# Side-chain replacements in a minibinder against a Vibrio lipoprotein

The target is a lipoprotein from Vibrio: MYKLISLLGLVSLFACASQDNAPTSEALIEAIGETPYSAVVILTGFEGPEKDGGDNYYKVQAKVLDGVRGHITTNITFDMYTEIGDSPKIGNDPIIITLCHDEQGYYWSGTGSEFKATQEQILLAKEAAKNLSDKQRVFAHCDQ

The starting design is a 68-residue minibinder: QPDFPRAPLRRLDRLARQIAALPRAKRRKLRQIANSYIYRLGEALGYDAKKYYYSRYRARLRELLAAA

Computed backbone of the complex, before any changes:
């Protein structure tokens, strides 16, 4: 066993971690910083799918358990356009959702706008939001 | 890095062209589709790939919007 084979060990460790932790953490921090709204929610229901040019459209209902960024009410609805094979995951497990907003309401920015709401991820999300400015006007994940 | 597949860049270029052809108020859906595609590229190829494709896509979209 060789010190240089530690590169292969790093690759293996990266592959194992990338499914569960490392890309999720970086992606969460980015999503919090590049959207105006985020919260810990339970998805409670949805309307859809409705076909829209080969994509699926849902209007998703969520109960807000805890705010992370922005000012969000206790119940919200958001728009979700997905590719075939994706759908809202209704359940009793909380998620962290990151959202954009326009004159038509809340919408998710796409796959990668939702994350598991483990205690560790909630703390990371709140820490990421802690110093973000309410004067930020450009959000890379939104068309605003 | 420079070794990432180039075929996704063609799809992202088409999406950027479609987005730039729409009024700003109508771009939301196609931006969601592009973002989802880039995220899934990151799942398959790693977070560095996500950053690479997203940077290229954003640069292309900015270029097209400035030319309009």
């Amino acid at each position: 066993m060789y010190k240089l084979i530690s590169l292969l060990g790093l690759v293996s460790l990266f592959a194992c971690a990338s499914q569960d932790n490392a890309p999720t953490s970086e992606a969460l921090i980015e999503a919090i910083g590049e959207t105006p709204y985020s919260a810990v929610v339970i998805l409670t229901g949805f309307e859809g799918p409705e076909k829209d040019g080969g994509d699926n459209y849902y209007k998703v209902q969520a109960k807000v358990l805890d705010g992370v960024r922005g000012h969000i009410t206790t119940n919200i609805t958001f728009d979700m356009y997905t590719e075939i094979g994706d759908s809202p995951k209704i359940g009793n497990d909380p998620i962290i959702i990151t959202l954009c907003h326009d004159e038509q309401g809340y919408y998710w920015s796409g796959t990668g706008s939702e994350f598991k709401a483990t205690q560790e991820q909630i703390l990371l999300a709140k820490e990421a939001a802690k110093n973000l400015s309410d004067k930020q006007r450009v959000f890379a994940h939104c068309d605003q | 890095q420079p070794d990432f597949p180039r075929a996704p860049l063609r799809r992202l270029d088409r999406l950027a062209r479609q987005i730039a052809a729409l009024p700003r108020a109508k771009r939301r859906k196609l931006r969601q589709i592009a973002n989802s595609y880039i995220y899934r590229l990151g799942e398959a190829l790693g977070y560095d790939a996500k950053k690479y494709y997203y940077s290229r896509y954003r640069a292309r979209l900015r270029e097209l919007l400035a030319a309009a």

The site is rich in acidic residues, including the target's E26, E30, D52, D55, D79, E83, D86, D102 and D143. Among them lie the aromatic Y81, Y107 and W108 and a loop running from S109 to G112. The binder meets this surface mainly with its second and third helices. Every structure and binding effect here comes from computation, not measurement.

The starting design serves as the current lead for R28W/R58F. In helix 2, R28 forms salt bridges with target D79 and D102, while R58 in helix 3 rests on target A140. Swapping in this pair is predicted to leave a far weaker binder, with no reliable bound arrangement. A bulky, neutral ring probably suits those aspartates poorly, though R58F may contribute.

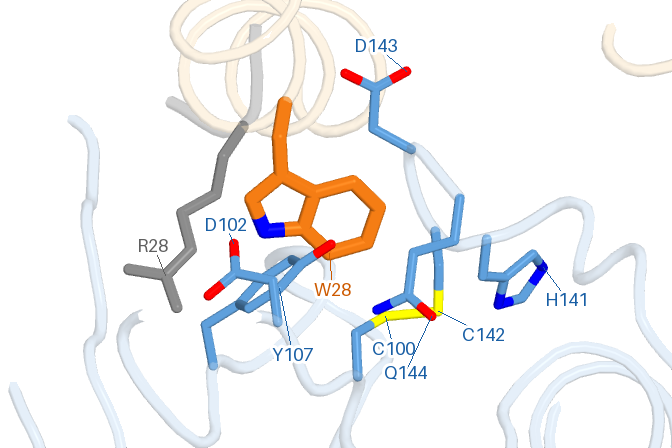
R28W laid onto the earlier pose, with the old side chain gray, the new one orange and target residues, including D102 and Y107, blue. The close-ups each come from a single predicted structure, whose polar contacts are dashed; the text goes by what most predictions agree on, which may be fewer bonds.

K29R/N35S changes two helix 2 residues: K29 pairs with target D52 and D55, and N35 hydrogen-bonds to the target backbone at S109 and H141. The mutant should, by prediction, bind about as well as the current lead, which stays. Arginine keeps the D55 bridge and serine the S109 bond, perhaps enough to preserve both roles.

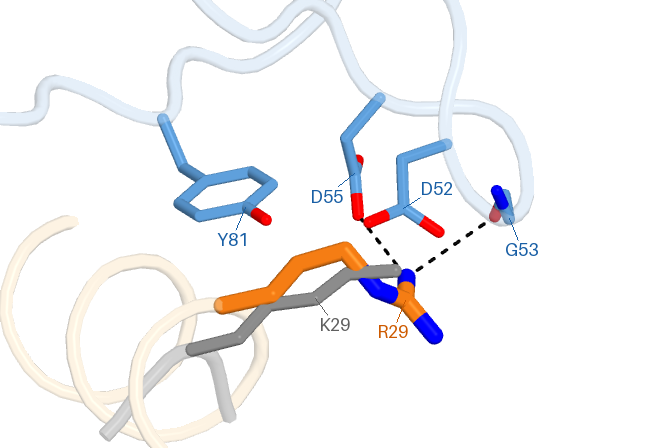
K29R beside target D52, G53, D55 and Y81.

R28K/Q32T alters the arginine bridging target D79 and D102, plus a helix 2 glutamine bonded to the backbone of target Y81 and W108. This variant is predicted to leave the binder better able to bind, and it becomes the current lead. K28 keeps both bridges and adds contacts with target Y81 and Q104. T32 gives up the glutamine's hydrogen bonds but still sits against target Y81, W108 and S109. Smaller side chains may fit better here, though neither replacement can be credited alone.

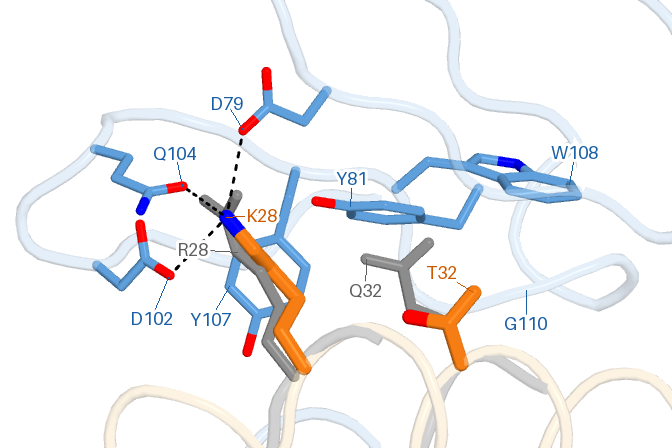
R28K/Q32T among target D79, Y81, D102 and W108.

K28E/L65S reverses the charge of that lysine and replaces a helix 3 leucine that only grazes target Q144. The variant is expected to show far weaker binding than the current lead. No dependable complex emerges, plausibly because target D79 and D102 repel the glutamate.

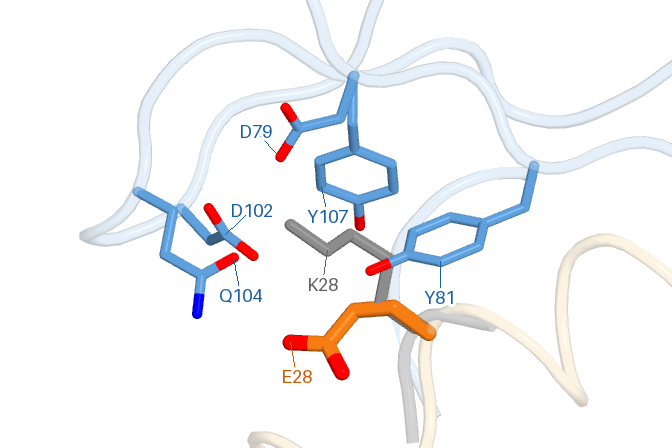
K28E laid onto the earlier pose near target D79, D102 and Y107.

In T32Q/S36N/L41I, all in helix 2, T32 lies against target Y81 and W108, S36 hydrogen-bonds to target T111, and L41 has no lasting contact. Carrying these, the binder is modelled as far weaker than the current lead. It shifts on the target, and N36 trades T111 for target W108 and G110. Longer side chains at 32 and 36 may together displace the helix.

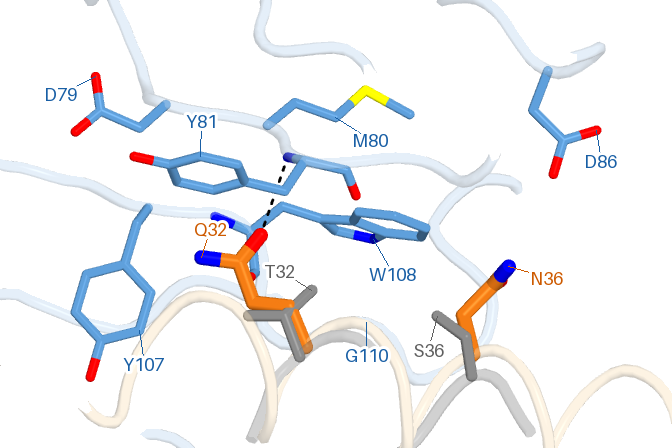
T32Q and S36N with target Y81, W108 and G110.

R40K/Y47W replaces a helix 2 arginine paired with target E83 and D86, and a helix 3 tyrosine touching target E26, A27 and E30. The variant is predicted to be affinity-enhancing, and both replacements carry forward. K40 retains both salt bridges, while W47 loses the E30 hydrogen bond but reaches target P23. The broader ring may cover this patch better, although the lysine could share the credit.

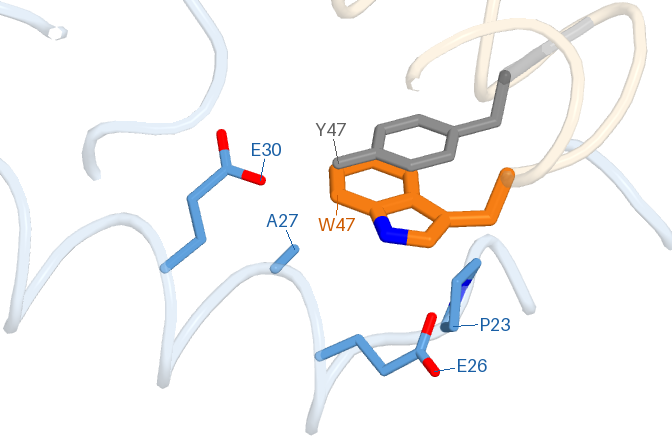
Y47W beside target P23, E26, A27 and E30.

R31Y/R58V changes R31 in helix 2, which bridges to target D143, and R58, now just brushing target A140. Swapping these in is expected to leave a weaker binder. Y31 lies along target C142 to Q144, the binder moves, and its I33 leaves target D55 and T82. The ring may be hard to accommodate without disturbing the rest of the helix.

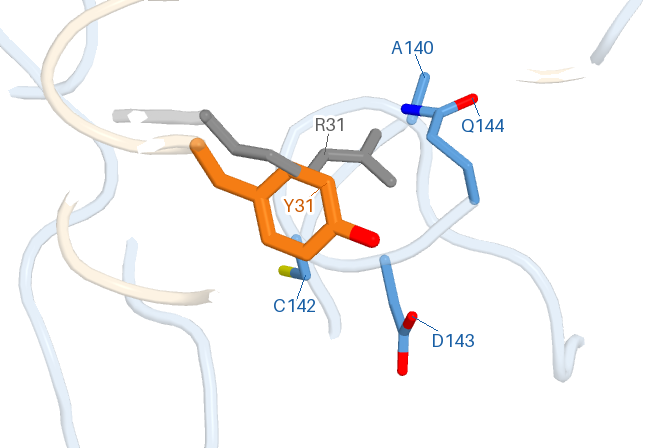
R31Y near target C142, D143 and Q144.

R24A/T32Q/K40R removes a loop arginine bonded to the backbone of target Q144 and restores the starting residues at 32, by target Y81, and 40, by target E83 and D86. The mutant is predicted to bind less avidly than the current lead. A24 makes no stable contact, R40 keeps its bridges, and Q32 regains its backbone bonds, while binder K28 loses target Y81. Added hydrogen bonds apparently need not outweigh losses nearby.

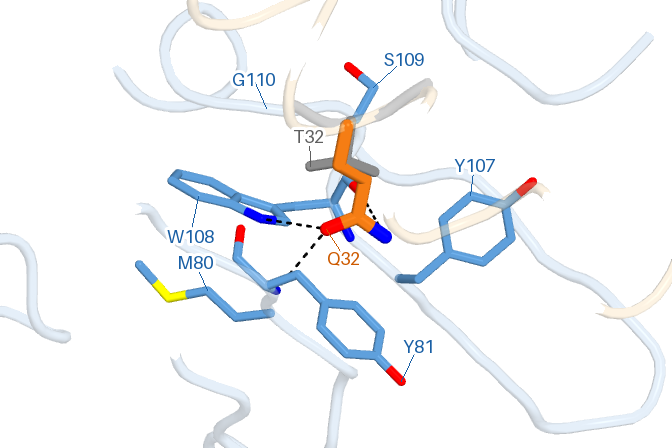
T32Q with target Y81, W108 and S109.

A25G/Y39W/Y57F enlarges a helix 2 ring lying on target A27, T111 and G112. Neither A25, in a loop, nor Y57, in helix 3, steadily touches the target. The variant is computed to leave the binder better able to bind, and all three join the current lead. W39 covers the same residues, and G25 grazes target D143, which gains contact with binder R27 but loses its bridge to binder R31. Fuller packing or a more flexible loop could explain the gain, but the contacts do not settle it.

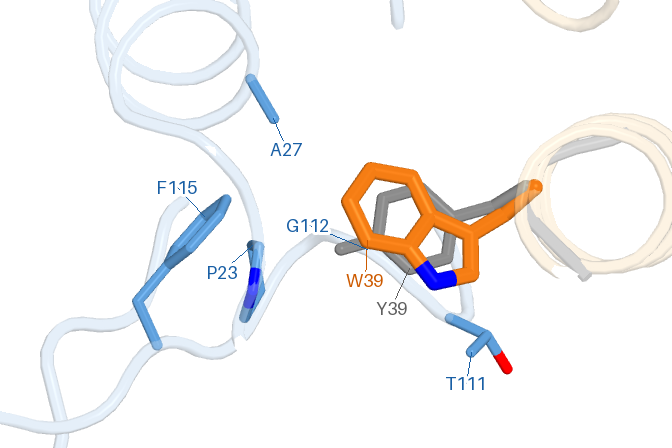
Y39W beside target A27, T111 and G112.

R31K/W39T replaces that tryptophan and an arginine now bonded to the backbone of target A140 and C142. The variant is expected to show weaker binding than the current lead. K31 keeps only the C142 bond, and T39 touches target E114 instead of the ring's patch. Both the lost aromatic cover and lysine's more limited hydrogen bonding may matter.

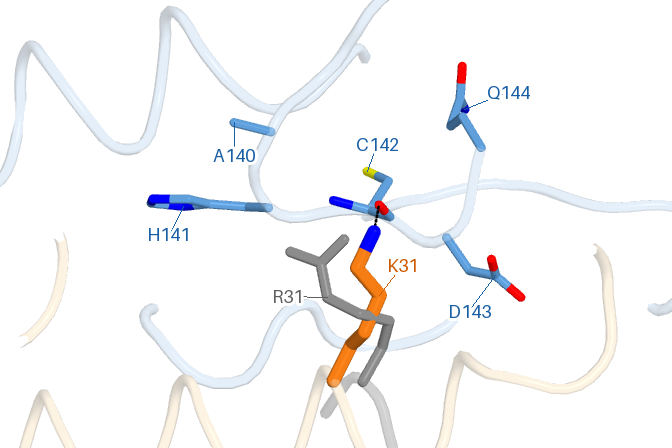
R31K near target A140, C142 and D143.

S36N/W39Y/W47Y changes the serine bonded to target T111 and both tryptophans flanking target A27. Carrying these, the binder is predicted to be little different from the current lead, which is kept. N36 moves to target W108 and G110, Y39 adds target F115, and Y47 bonds to target E30. Tyrosines seem serviceable at both positions, and asparagine tolerable in this company.

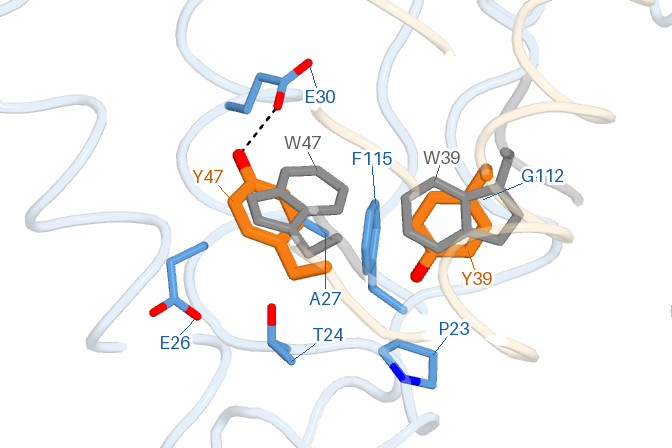
W39Y and W47Y with target E26, A27, E30 and F115.

Y54R/A68Q replaces a helix 3 tyrosine bonded to the backbone of target A140, and the terminal alanine, which lacks a steady partner. The variant is modelled as affinity-lowering. R54 leaves A140 for a salt bridge with target E30, an exchange that seems to bring no benefit.

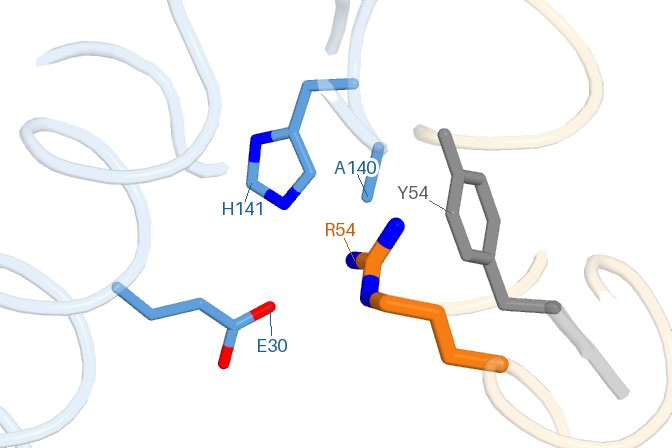
Y54R with target E30, A140 and H141.

P2R/S36N/Y54R alters a loop proline with no regular target contact, along with the residues bonded to target T111 and A140. Swapping in all three is predicted to leave a far weaker binder. R2 finds no partner, N36 again turns to target W108 and G110, and R54 meets target E30 and H141. Since S36N is tolerated in another setting, giving up both original attachments together may be the problem.

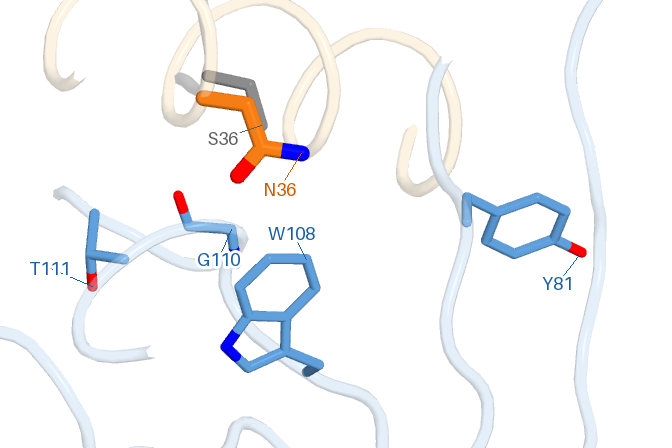
S36N beside target W108, G110 and T111.

R24A/T32Q changes the arginine resting on target Q144 and the threonine nestled against target Y81, W108 and S109. The mutant is expected to bind far less avidly than the current lead, and no trustworthy pose is available to explain why. Every variant restoring Q32 has fared worse, which suggests a preference for threonine without isolating it.

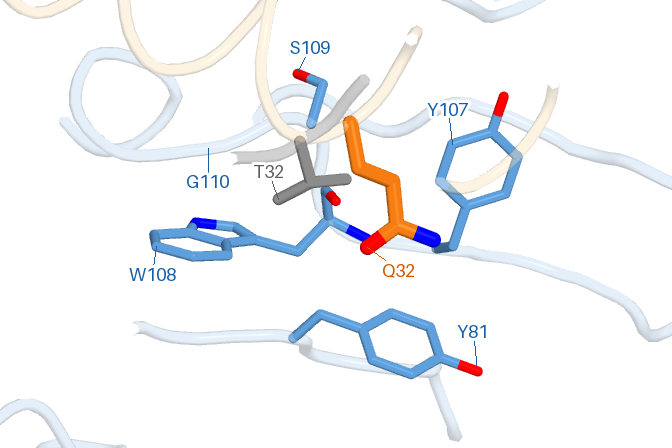
T32Q laid onto the earlier pose near target Y81, W108 and S109.

In R27E/I33Q, both in helix 2, R27 touches target D143 and I33 lies against target D55, T82 and E83. The variant is predicted to leave the binder much less able to bind, and its placement is uncertain. Likely causes are a negative charge near D143, the loss of nonpolar packing, or both.

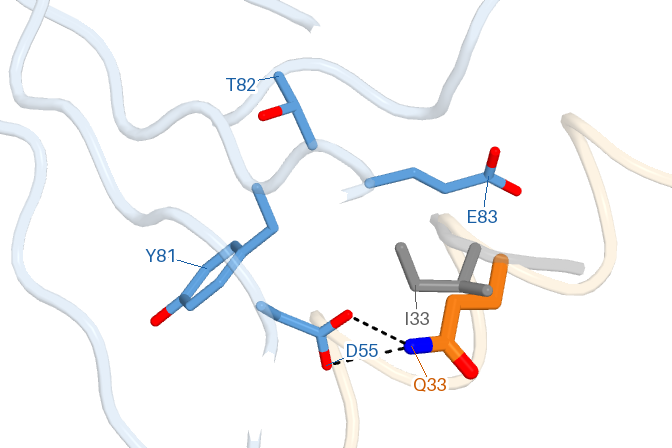
I33Q with target D55, Y81, T82 and E83.

R24K/Y54R replaces the residues touching target Q144 and A140. The variant is expected to show binding on par with the current lead, which remains. K24 keeps the Q144 contact, and R54 again bridges to target E30. Y54R therefore seems not always costly, and the contacts do not explain the difference from Y54R/A68Q.

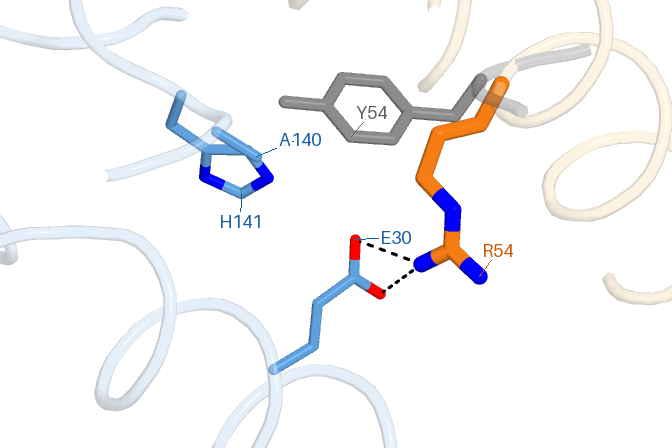
Y54R near target E30, A140 and H141.

K28Q/K40R changes the lysines bridging target D79 and D102, and target E83 and D86, respectively. Carrying both, the binder is computed to be far weaker than the current lead. R40 keeps its bridges, but Q28 exchanges its pair for a hydrogen bond to D102, and binder T32 loses packing against target W108 and S109. The missing charge at 28 is the likelier cause.

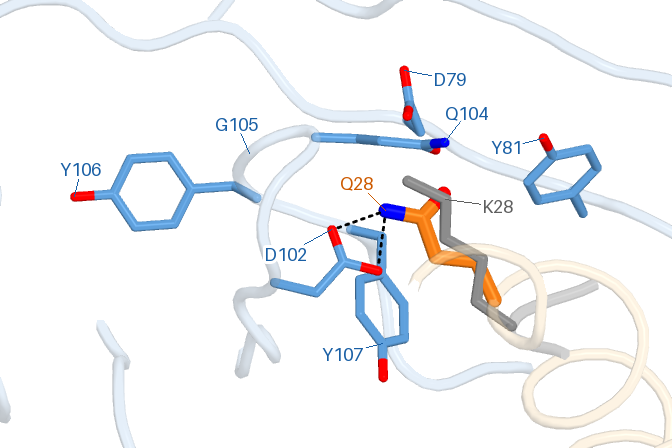
K28Q among target D79, Y81, D102 and Y107.

The best design overall carries A25G/R28K/Q32T/Y39W/R40K/Y47W/Y57F and is predicted to bind far better than the start: QPDFPRAPLRRLDRLARQIAALPRGKRKKLRTIANSYIWKLGEALGWDAKKYYYSRFRARLRELLAAA

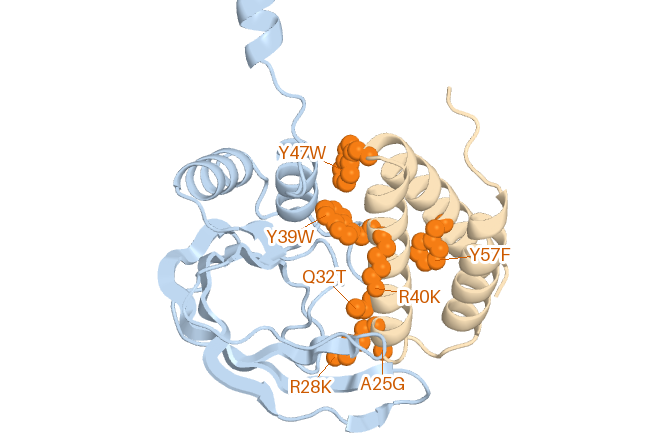
The final complex, with the target pale blue, the binder pale orange and side chains that differ from the start as orange spheres.

The predictions favor a binder whose second helix meets this acidic site with positive charge. The clearest case is position 28, where lysine pairs with target D79 and D102 and every variant lacking the charge fares far worse. Binder positions 29 and 40 form further salt bridges with either lysine or arginine, while arginine at 31 holds the target backbone.

Between these charges, the favored residues are a compact threonine at 32, isoleucine at 33, and small hydrogen-bonding side chains at 35 and 36. Aromatic rings suit 39 and 47, with tryptophan in the best design, and tyrosine is the safer choice at 54. Although the replacements were only assessed in groups, the predictions argue against acidic residues at 27 or 28, glutamine at 32 or 33, and trimming 24 or 39 to a small side chain.